# Designing a nanobody against a Mucorales NUDIX hydrolase domain-like protein

The target is a NUDIX hydrolase domain-like protein from Mucorales: EYGLTAREGRANNTVDENGIRQVAGCLPIDPINHRFLLITSTSDKNVWVIPKGGWEQDETVRQAAMRETWEEAGVKGPLTRHIGTFVEKAREGGIRAHHWIYEMEIREVAQRFPEEHKRERRW

The starting nanobody, numbered sequentially rather than by an antibody scheme: EVQLQASGGGLVQAGGSLRLSCAASRSILGLNQMGWYRQAPGKQRELVASIFLGIIMIYPDSVKGRFAISRDNAENTVYLQMNSLKPEDTAVYYCNTVDFSNEVFWGQGTQVTVSS

In silico complex, binder last:
């Protein structure tokens, strides 16, 4: 069962052999009503984003995607496919991070969740 | 940093169509999402269309079925096709992008005016 506290320390983030940070997240989908669940950006409340965050060393990438989606969007469900792995470029032209994005079929929508005070949800 | 150039606005009669362009200064394949927003005088800026990860298009109900977002990876450009325009679509239209660091970059606005 997922807890109500968010955020593990950044020292526990997974990096590859070249020091490239690994990020995991989900596009949460309501397949019955053909809707996507998005959350507000913490830096610009007019911007809607998908939930994602750092992949911690004590979990698999799929577990990280599900955990970050729970923490940021308050939804749970099985991952139905890997949408892709995307490259985040650094300002100096290198690679800053890899983003592993999965599709999640929403089975639960919680009333309370870890980042509820930072995020609004929108269908 | 990503620089965005929006163009294609203008005056059009109700029921008409316009296509807006948003050219990016670097490859759009490296961007998380791109979107179009509009702001009418005295109103909040609102989402009109978004394309996530190059494959997922999202629209609010007010424009669904009338507007279509698309992209051209070779031209590093995102388009907004606006059909069946109404006077209430009159606004300054802005494109934006969100990179994978969740930094938001905005382009200059382009005015769209729909006359009755």
């Amino acid at each position: 069962e997922y807890g109500l506290t968010a955020r593990e320390g950044r020292a526990n983030n997974t990096v590859d052999e070249n020091g490239i940070r690994q990020v995991a997240g989900c596009l949460p989908i309501d397949p019955i009503n053909h809707r996507f669940l998005l959350i507000t950006s913490t830096s610009d409340k007019n911007v809607w984003v998908i939930p994602k965050g750092g992949w911690e060393q004590d979990e698999t990438v799929r577990q990280a995607a599900m955990r970050e989606t729970w923490e940021e969007a308050g939804v749970k469900g099985p991952l139905t496919r890997h949408i892709g792995t995307f490259v985040e470029k650094a300002r100096e032209g290198g690679i800053r991070a890899h983003h592993w994005i999965y599709e999640m079929e929403i089975r639960e929508v919680a009333q309370r969740f870890p980042e509820e005070h930072k995020r609004e949800r929108r269908w | 940093e990503v620089q965005l150039q929006a163009s294609g606005g203008g005056l059009v009669q109700a029921g008409g169509s316009l296509r807006l362009s948003c050219a990016a200064s670097r490859s759009i394949l490296g961007l998380n999402q791109m979107g179009w927003y509009r702001q009418a005088p005295g109103k909040q800026r609102e989402l009109v269309a978004s394309i996530f990860l190059g494959i997922i298009m999202i629209y609010p109900d007010s424009v669904k079925g009338r507007f279509a977002i698309s992209r051209d990876n070779a031209e590093n450009t995102v388009y907004l096709q606006m059909n069946s325009l109404k006077p209430e679509d009159t606004a300054v239209y802005y494109c934006n992008t969100v990179d994978f660091s969740n930094e938001v970059f905005w382009g200059q606005g382009t005015q769209v005016t729909v006359s009755s």

All structures and binding effects here are computed predictions, not laboratory measurements.

## Trial 1

The starting nanobody, our first parent sequence, has no reliable placement on the target, so its contacts are unknown. It receives Leu53 to Val and Ile56 to Trp in the CDR2 loop, and Phe100 to Arg in CDR3. Predicted binding is weaker, and the substitutions are dropped. The variant cannot be placed either, so no contacts explain the result.

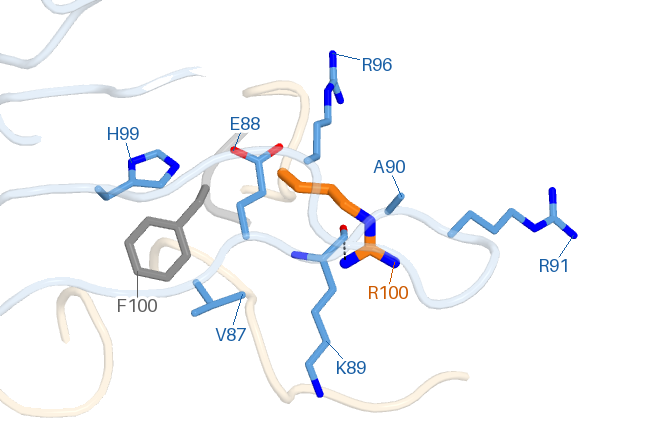
Phe100 to Arg near target Glu88, Arg96 and His99, with the old side chain gray, the new one orange and target residues blue. Only one of the repeated predictions is pictured each time, with dashes for its possible hydrogen bonds; the discussion ignores those that don't recur across predictions.

## Trial 2

The same parent takes Ile55 to Phe and Ile58 to Leu in CDR2, with Phe100 to Tyr in CDR3. Predicted affinity is about the same, so the parent stays. These substitutions largely preserve hydrophobic or aromatic character, and the binding geometry remains unresolved.

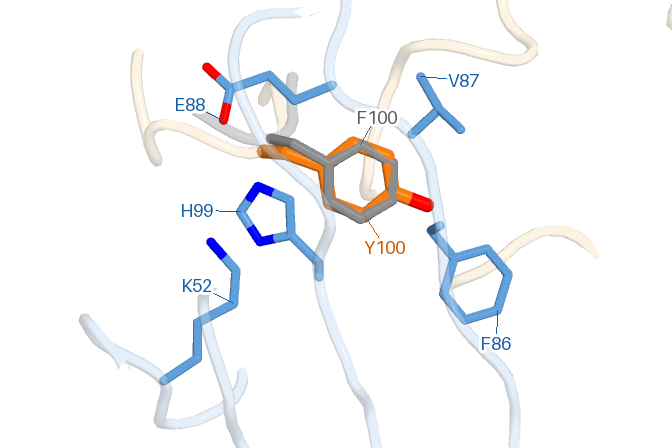
Phe100 to Tyr beside target Lys52, Phe86, Glu88 and His99.

## Trial 3

Each binder loop changes: Gly30 to Tyr in CDR1, Ile56 to Lys in CDR2 and Phe100 to Thr in CDR3. The combination is predicted to impair binding and is set aside. Trading hydrophobic side chains for polar ones may be costly, but there is still no dependable complex to show it.

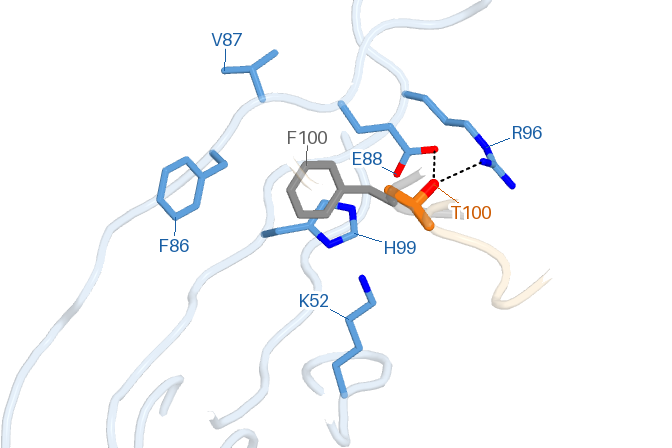
Phe100 to Thr near target Phe86, Glu88 and His99.

## Trial 4

Ile56 to Phe and Met57 to Pro in CDR2 accompany Asn102 to Asp in CDR3. This variant is predicted to bind more tightly and becomes the parent sequence.

A defined interface appears. Binder Phe56 rests against target Leu27, Phe36, Arg81 and Ile83, while Pro57 grazes target Phe36. Binder Asp102 forms a salt bridge with target Lys52, which neutral Asn could not make. Both the charge pair and the covering of a mostly hydrophobic patch could help, but their contributions cannot be separated.

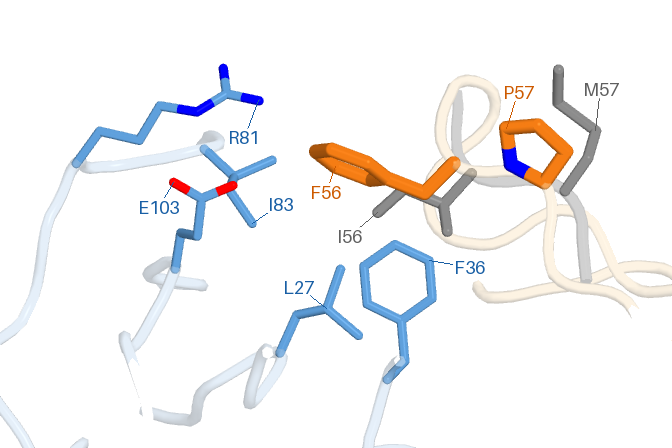
Ile56 to Phe and Met57 to Pro beside target Leu27, Phe36, Arg81 and Ile83.

## Trial 5

Phe56 to Leu and Pro57 to Val alter the binder residues beside target Phe36, while Ser101 to Trp replaces a CDR3 residue lying against target Glu88. Predicted affinity decreases, and the parent is kept. The nanobody no longer has a clear placement. Trp may be too bulky for the space Ser occupies, though the CDR2 substitutions could also matter.

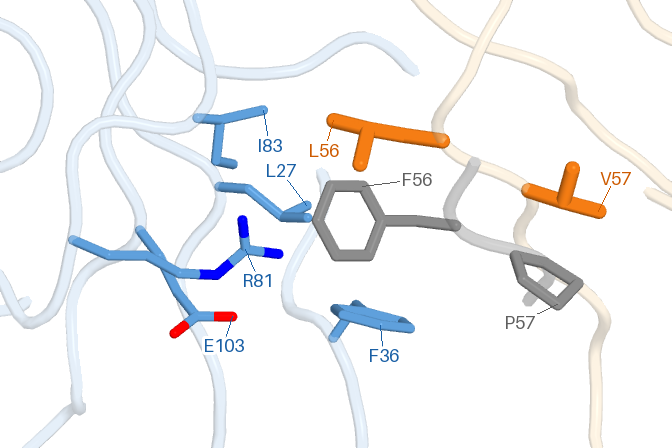
Phe56 to Leu and Pro57 to Val near target Leu27, Phe36 and Ile83.

## Trial 6

Phe56 to Met changes the side chain covering target Leu27, Phe36, Arg81 and Ile83. Glu103 to Pro changes a CDR3 residue with no persistent target contact. The pair is predicted to bind more weakly and is not retained. The modelled complex is too uncertain to show why, although proline can restrict a loop's shape without touching the target.

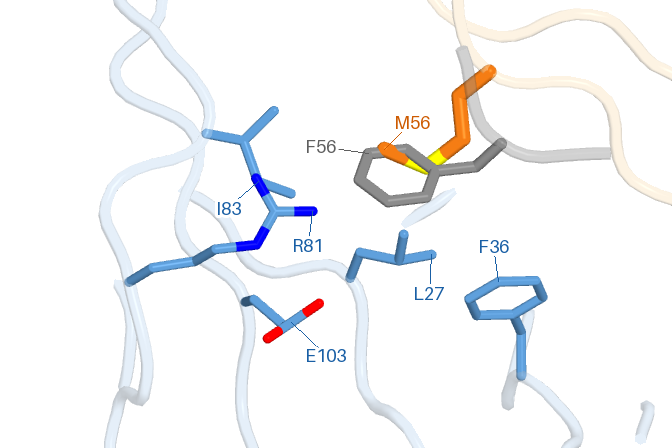
Phe56 to Met beside target Leu27, Phe36, Arg81 and Ile83.

## Trial 7

Gln33 to Pro replaces a CDR1 residue that hydrogen bonds to the backbone of target Trp48, and Val104 to Tyr replaces a CDR3 residue resting on target Val47. Predicted binding is much weaker, so the parent stands. No reliable arrangement emerges. Proline lacks the side-chain amide of Gln, and a large Tyr ring may fit poorly beside target Val47.

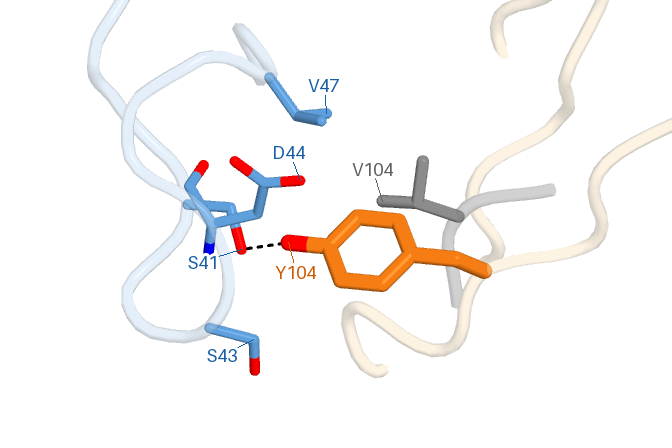
Val104 to Tyr near target Ser41, Asp44 and Val47.

## Trial 8

Ile58 to Val shortens a CDR2 side chain touching target Phe36 and Leu38, while Val104 to Pro changes the binder's contact with target Val47. Predicted affinity increases greatly, and both substitutions enter the parent sequence.

Binder Val58 keeps its neighbors and adds target Trp48, while Pro104 only brushes target Val47. Elsewhere, binder Leu47 and Phe52 now meet target Trp48, and binder Leu53 reaches target Ile50. Hydrogen bonds from binder Phe100 to target His99 and from binder Trp106 to target Asp44 disappear. Better hydrophobic seating seems to outweigh those losses, perhaps helped by proline stiffening CDR3.

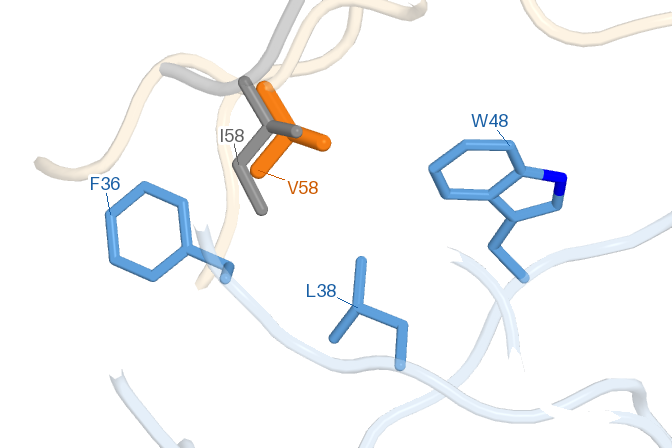
Ile58 to Val beside target Phe36, Leu38 and Trp48.

## Trial 9

The binder substitutions are Phe56 to Ile, Phe100 to Leu and Ser101 to Tyr. In the parent, Phe56 covers target Leu27, Phe36 and Ile83. Phe100 lies against target Phe86, Glu88 and His99, with a backbone hydrogen bond to target Lys52, and Ser101 touches target Glu88. The variant is predicted to bind far more weakly and is discarded.

The nanobody shifts. Its Ile56 keeps the same partners, but Leu100 touches only target Glu88 and Arg96, and Tyr101 skims target Arg10. Binder Leu53 loses target Ile50. New contacts, including binder Leu31 with target Phe86, apparently do not compensate, suggesting that the Phe100 ring helps position the binder.

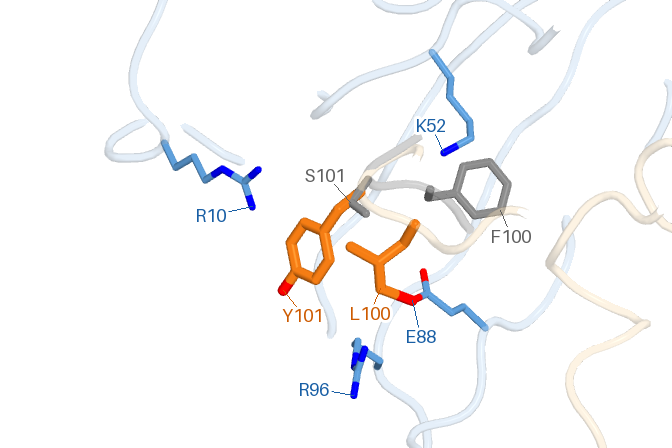
Phe100 to Leu and Ser101 to Tyr near target Arg10, Lys52, Glu88 and Arg96, with the old binder overlaid on the new pose.

## Trial 10

CDR3 receives Val98 to Phe, Asp102 to Gln and Pro104 to Trp. Val98 and Pro104 lightly contact target Val47, while Asp102 touches target Val49 and pairs with target Lys52. Predicted affinity decreases sharply, leaving the parent in place. The nanobody's position becomes uncertain. Neutral Gln cannot keep the salt bridge, and the added rings may crowd the target loop.

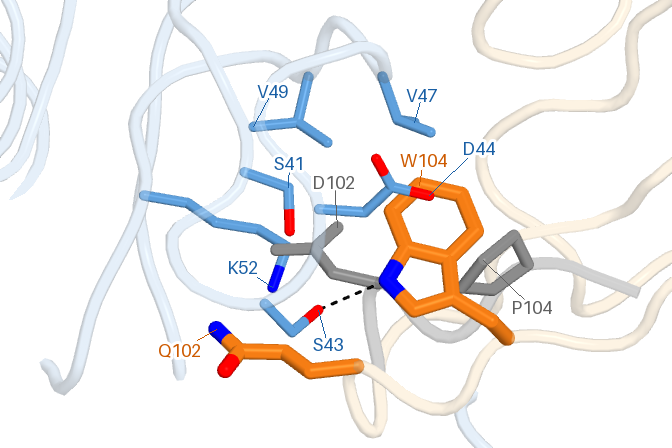
Pro104 to Trp and Asp102 to Gln near target Val47, Val49 and Lys52.

## Trial 11

CDR1 receives Arg26 to Asn, Asn32 to Ser and Gln33 to Asn. Arg26 has no lasting target contact, Asn32 grazes target Ile50 and Lys52, and Gln33 hydrogen bonds to the backbone of target Trp48. The set is predicted to improve binding and is carried forward.

Binder Ser32 and Asn33 only brush target Ile50 and Trp48, respectively, and the hydrogen bond is gone. Binder Phe52, however, gains target Val49. Shorter CDR1 side chains may let that ring settle more closely.

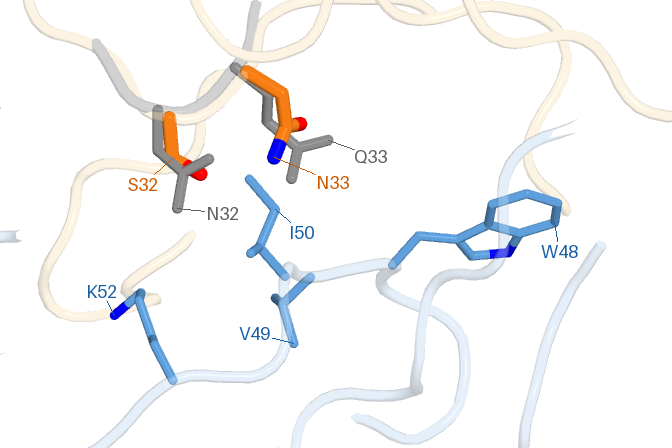
Gln33 to Asn and Asn32 to Ser beside target Trp48, Val49, Ile50 and Lys52.

## Trial 12

This trial combines Leu29 to Ser, Phe52 to Leu and Ser101 to Ala. Leu29 in CDR1 makes no consistent contact, Phe52 in CDR2 spans target Leu38, Trp48, Val49 and Ile50, and Ser101 meets target Glu88. Predicted binding is far weaker, and none is kept.

Binder Leu52 reaches only target Leu27 and Leu38, and Ala101 just grazes target Glu88. Binder Val58 loses target Leu38 and Trp48, although binder Asn33 gains a hydrogen bond to that tryptophan's backbone. The likeliest explanation is that Leu cannot cover the surface a broad Phe ring does.

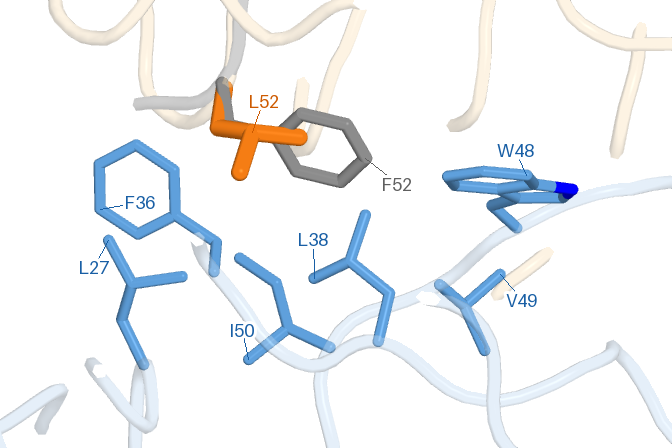
Phe52 to Leu among target Leu27, Leu38, Trp48, Val49 and Ile50.

## Trial 13

The binder takes Leu53 to Ser, Pro57 to Gly and Pro104 to His. Leu53 nestles among target Leu27, Ile50, Ile83 and Phe86, Pro57 skims target Phe36, and Pro104 now rests on target Val47. These substitutions are predicted to impair binding severely and are dropped. No trustworthy placement remains. Small, polar Ser seems ill suited to that oily cluster, and losing the prolines may loosen the loops.

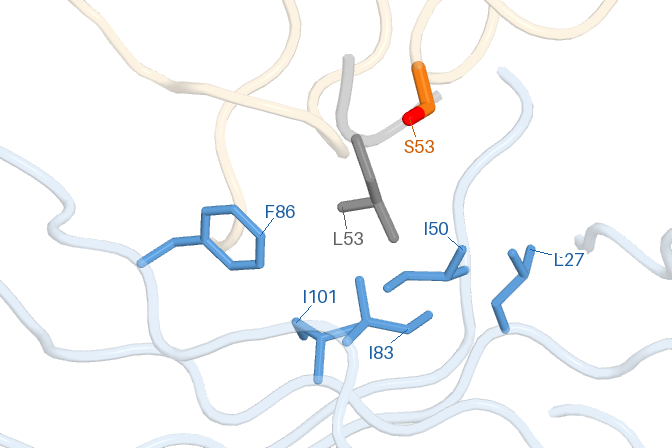
Leu53 to Ser among target Leu27, Ile50, Ile83 and Phe86.

## Trial 14

Asn33 to Ser changes a binder residue that brushes target Trp48, and Val58 to Ile restores the original side chain beside target Phe36, Leu38 and Trp48. Predicted binding is essentially unchanged, so the parent stays.

Binder Ile58 keeps the same partners, Ser33 has no stable contact, and Phe52 loses target Val49. Position 58 appears to accept either residue. That hints that Pro104 mattered more in trial 8, although it was never tested alone.

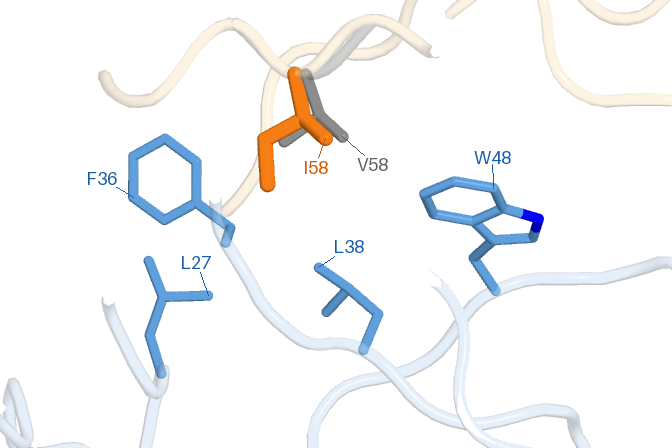
Val58 to Ile beside target Phe36, Leu38 and Trp48.

## Trial 15

Asn33 to Trp, Phe52 to Met and Pro104 to Phe all replace binder residues along the target stretch from Val47 to Ile50. The variant is predicted to bind much more weakly and is set aside. Its orientation is unresolved. Flexible Met may be a poor substitute for a flat ring, while the new aromatic residues may obstruct close approach.

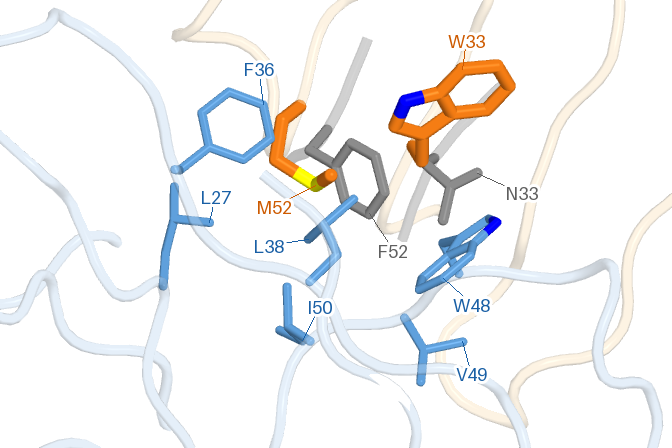
Phe52 to Met and Asn33 to Trp near target Leu38, Trp48, Val49 and Ile50.

## Trial 16

Phe56 to Ala removes the binder ring lying on target Leu27, Phe36 and Ile83, and Pro57 to Thr replaces a light contact with target Phe36. Predicted affinity holds about level, and the parent is retained.

Binder Ala56 touches only target Phe36, which Thr57 also grazes. Neighboring binder Ile55 picks up target Ile83, possibly compensating. Despite its contacts, Phe56 appears dispensable in this background.

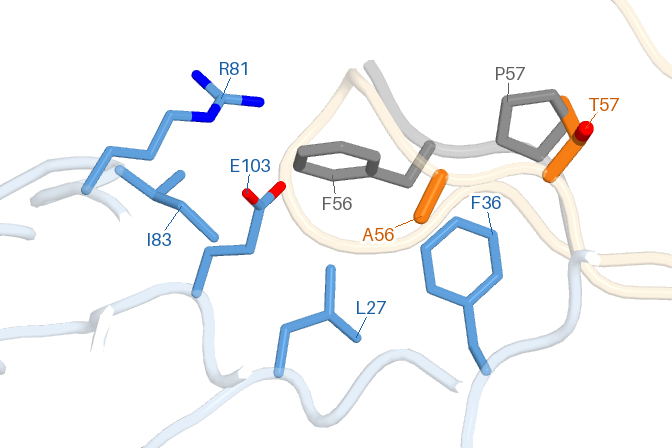
Phe56 to Ala and Pro57 to Thr beside target Leu27, Phe36 and Ile83.

## Trial 17

Phe52 to Trp and Leu53 to Ile change the binder pair around target Ile50, while Asp102 to Ile replaces the partner of target Lys52. Predicted affinity decreases steeply, so the parent is unchanged. The complex is no longer well defined. Ile cannot form the salt bridge, and the CDR2 replacements, though hydrophobic, may have unsuitable shapes.

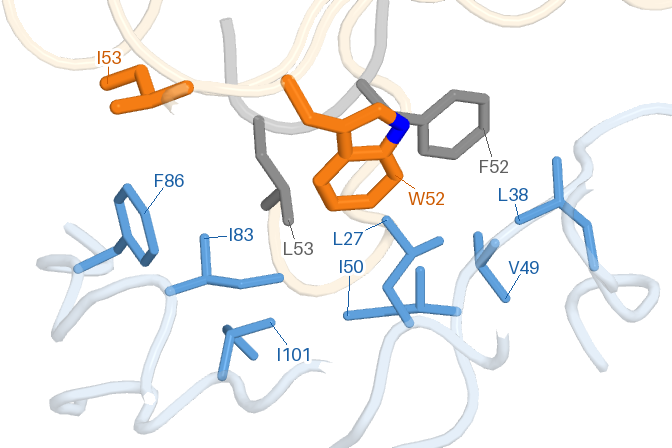
Phe52 to Trp and Leu53 to Ile near target Leu27, Leu38, Ile50 and Phe86.

## Trial 18

Leu53 to Ile now comes with Phe100 to Gly and Asp102 to Pro. Binder Leu53 and Phe100 both contact target Phe86, and Asp102 pairs with target Lys52. Predicted binding is much weaker, and the variant is discarded. It cannot be placed reliably. Losing both ring and charge from CDR3 could suffice, so the effect of Ile53 remains unknown.

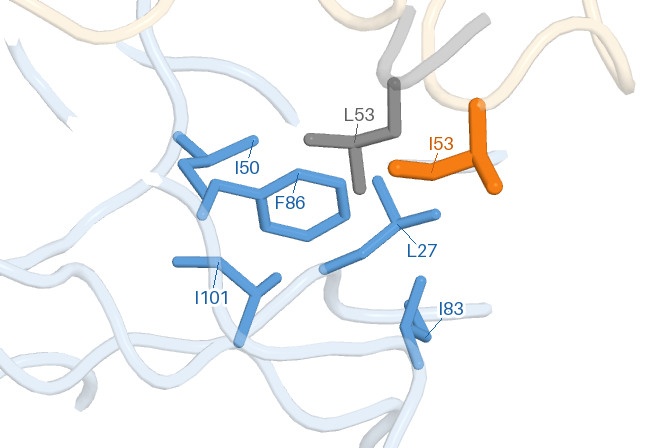
Leu53 to Ile among target Leu27, Ile50, Ile83 and Phe86.

## Trial 19

Phe56 to Leu changes the binder's contact with target Leu27, Phe36 and Ile83, and Phe100 to Arg replaces the ring against target Phe86, Glu88 and His99. The pair is predicted to impair binding greatly and is not kept.

The nanobody moves, with its Leu56 still on target Leu27 and Phe36. Binder Arg100 forms a salt bridge with target Glu88 but sits near the like charges of target Arg21 and Arg96. Binder Asp102 gains a salt bridge with target Arg119, while binder Leu53 loses target Ile50. Repulsion and lost hydrophobic contact probably outweigh the new charge pairs.

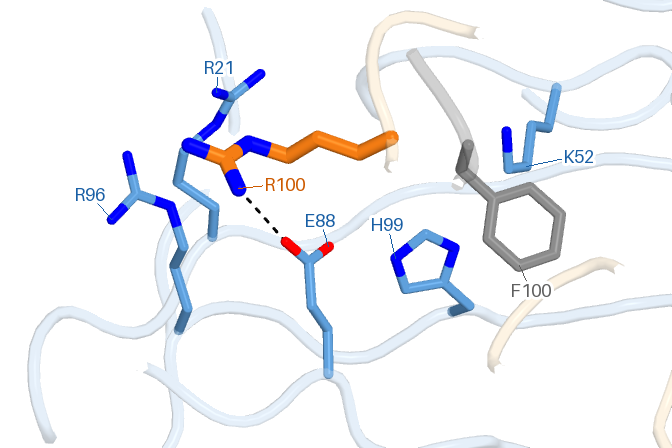
Phe100 to Arg near target Arg21, Glu88 and Arg96, with the old binder overlaid on the new pose.

## What this target wants from a binder

The best design by predicted binding comes from trial 11: EVQLQASGGGLVQAGGSLRLSCAASNSILGLSNMGWYRQAPGKQRELVASIFLGIFPVYPDSVKGRFAISRDNAENTVYLQMNSLKPEDTAVYYCNTVDFSDEPFWGQGTQVTVSS

It carries Arg26 to Asn, Asn32 to Ser, Gln33 to Asn, Ile56 to Phe, Met57 to Pro, Ile58 to Val, Asn102 to Asp and Val104 to Pro. It is predicted to bind far more tightly than the starting nanobody, through a confidently modelled interface.

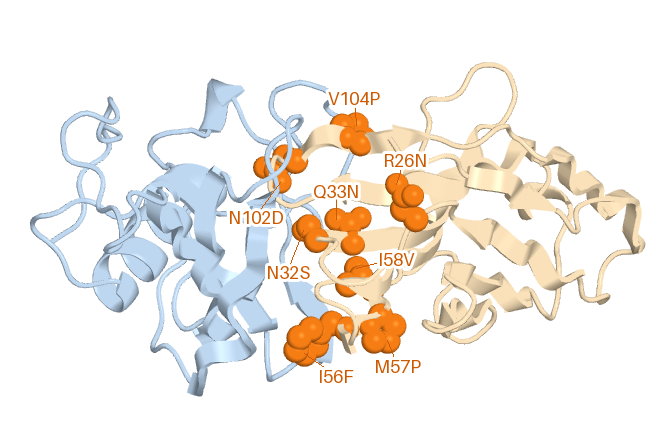
The whole final complex, with the target pale blue, the binder pale orange and side chains that differ from the start as orange spheres.

The predictions favor a hydrophobic CDR2. Binder Phe52 covers target Leu38 and Trp48 through Ile50, binder Leu53 fits among target Leu27, Ile50, Ile83 and Phe86, and Val or Ile suits position 58. Positions 56 and 57 seem less demanding, since they accept Ala and Thr together. Framework residues Tyr37, Leu47 and Trp106 gather around target Val47 and Trp48, with Tyr37 hydrogen bonding to the latter's backbone.

In CDR3, the predictions favor an aromatic ring at 100 against target Phe86 and His99, a small Ser at 101, a negative charge at 102 for target Lys52, and a compact Pro at 104. In CDR1, they favor short polar residues at 32 and 33.

They disfavor replacing binder Phe52, Leu53 or Asp102, putting a nonaromatic residue at 100, or adding bulky rings at 101 or 104. Because substitutions always came in groups, these preferences are inferences. Overall, predicted binding tends to follow close hydrophobic fit more than added hydrogen bonds or salt bridges.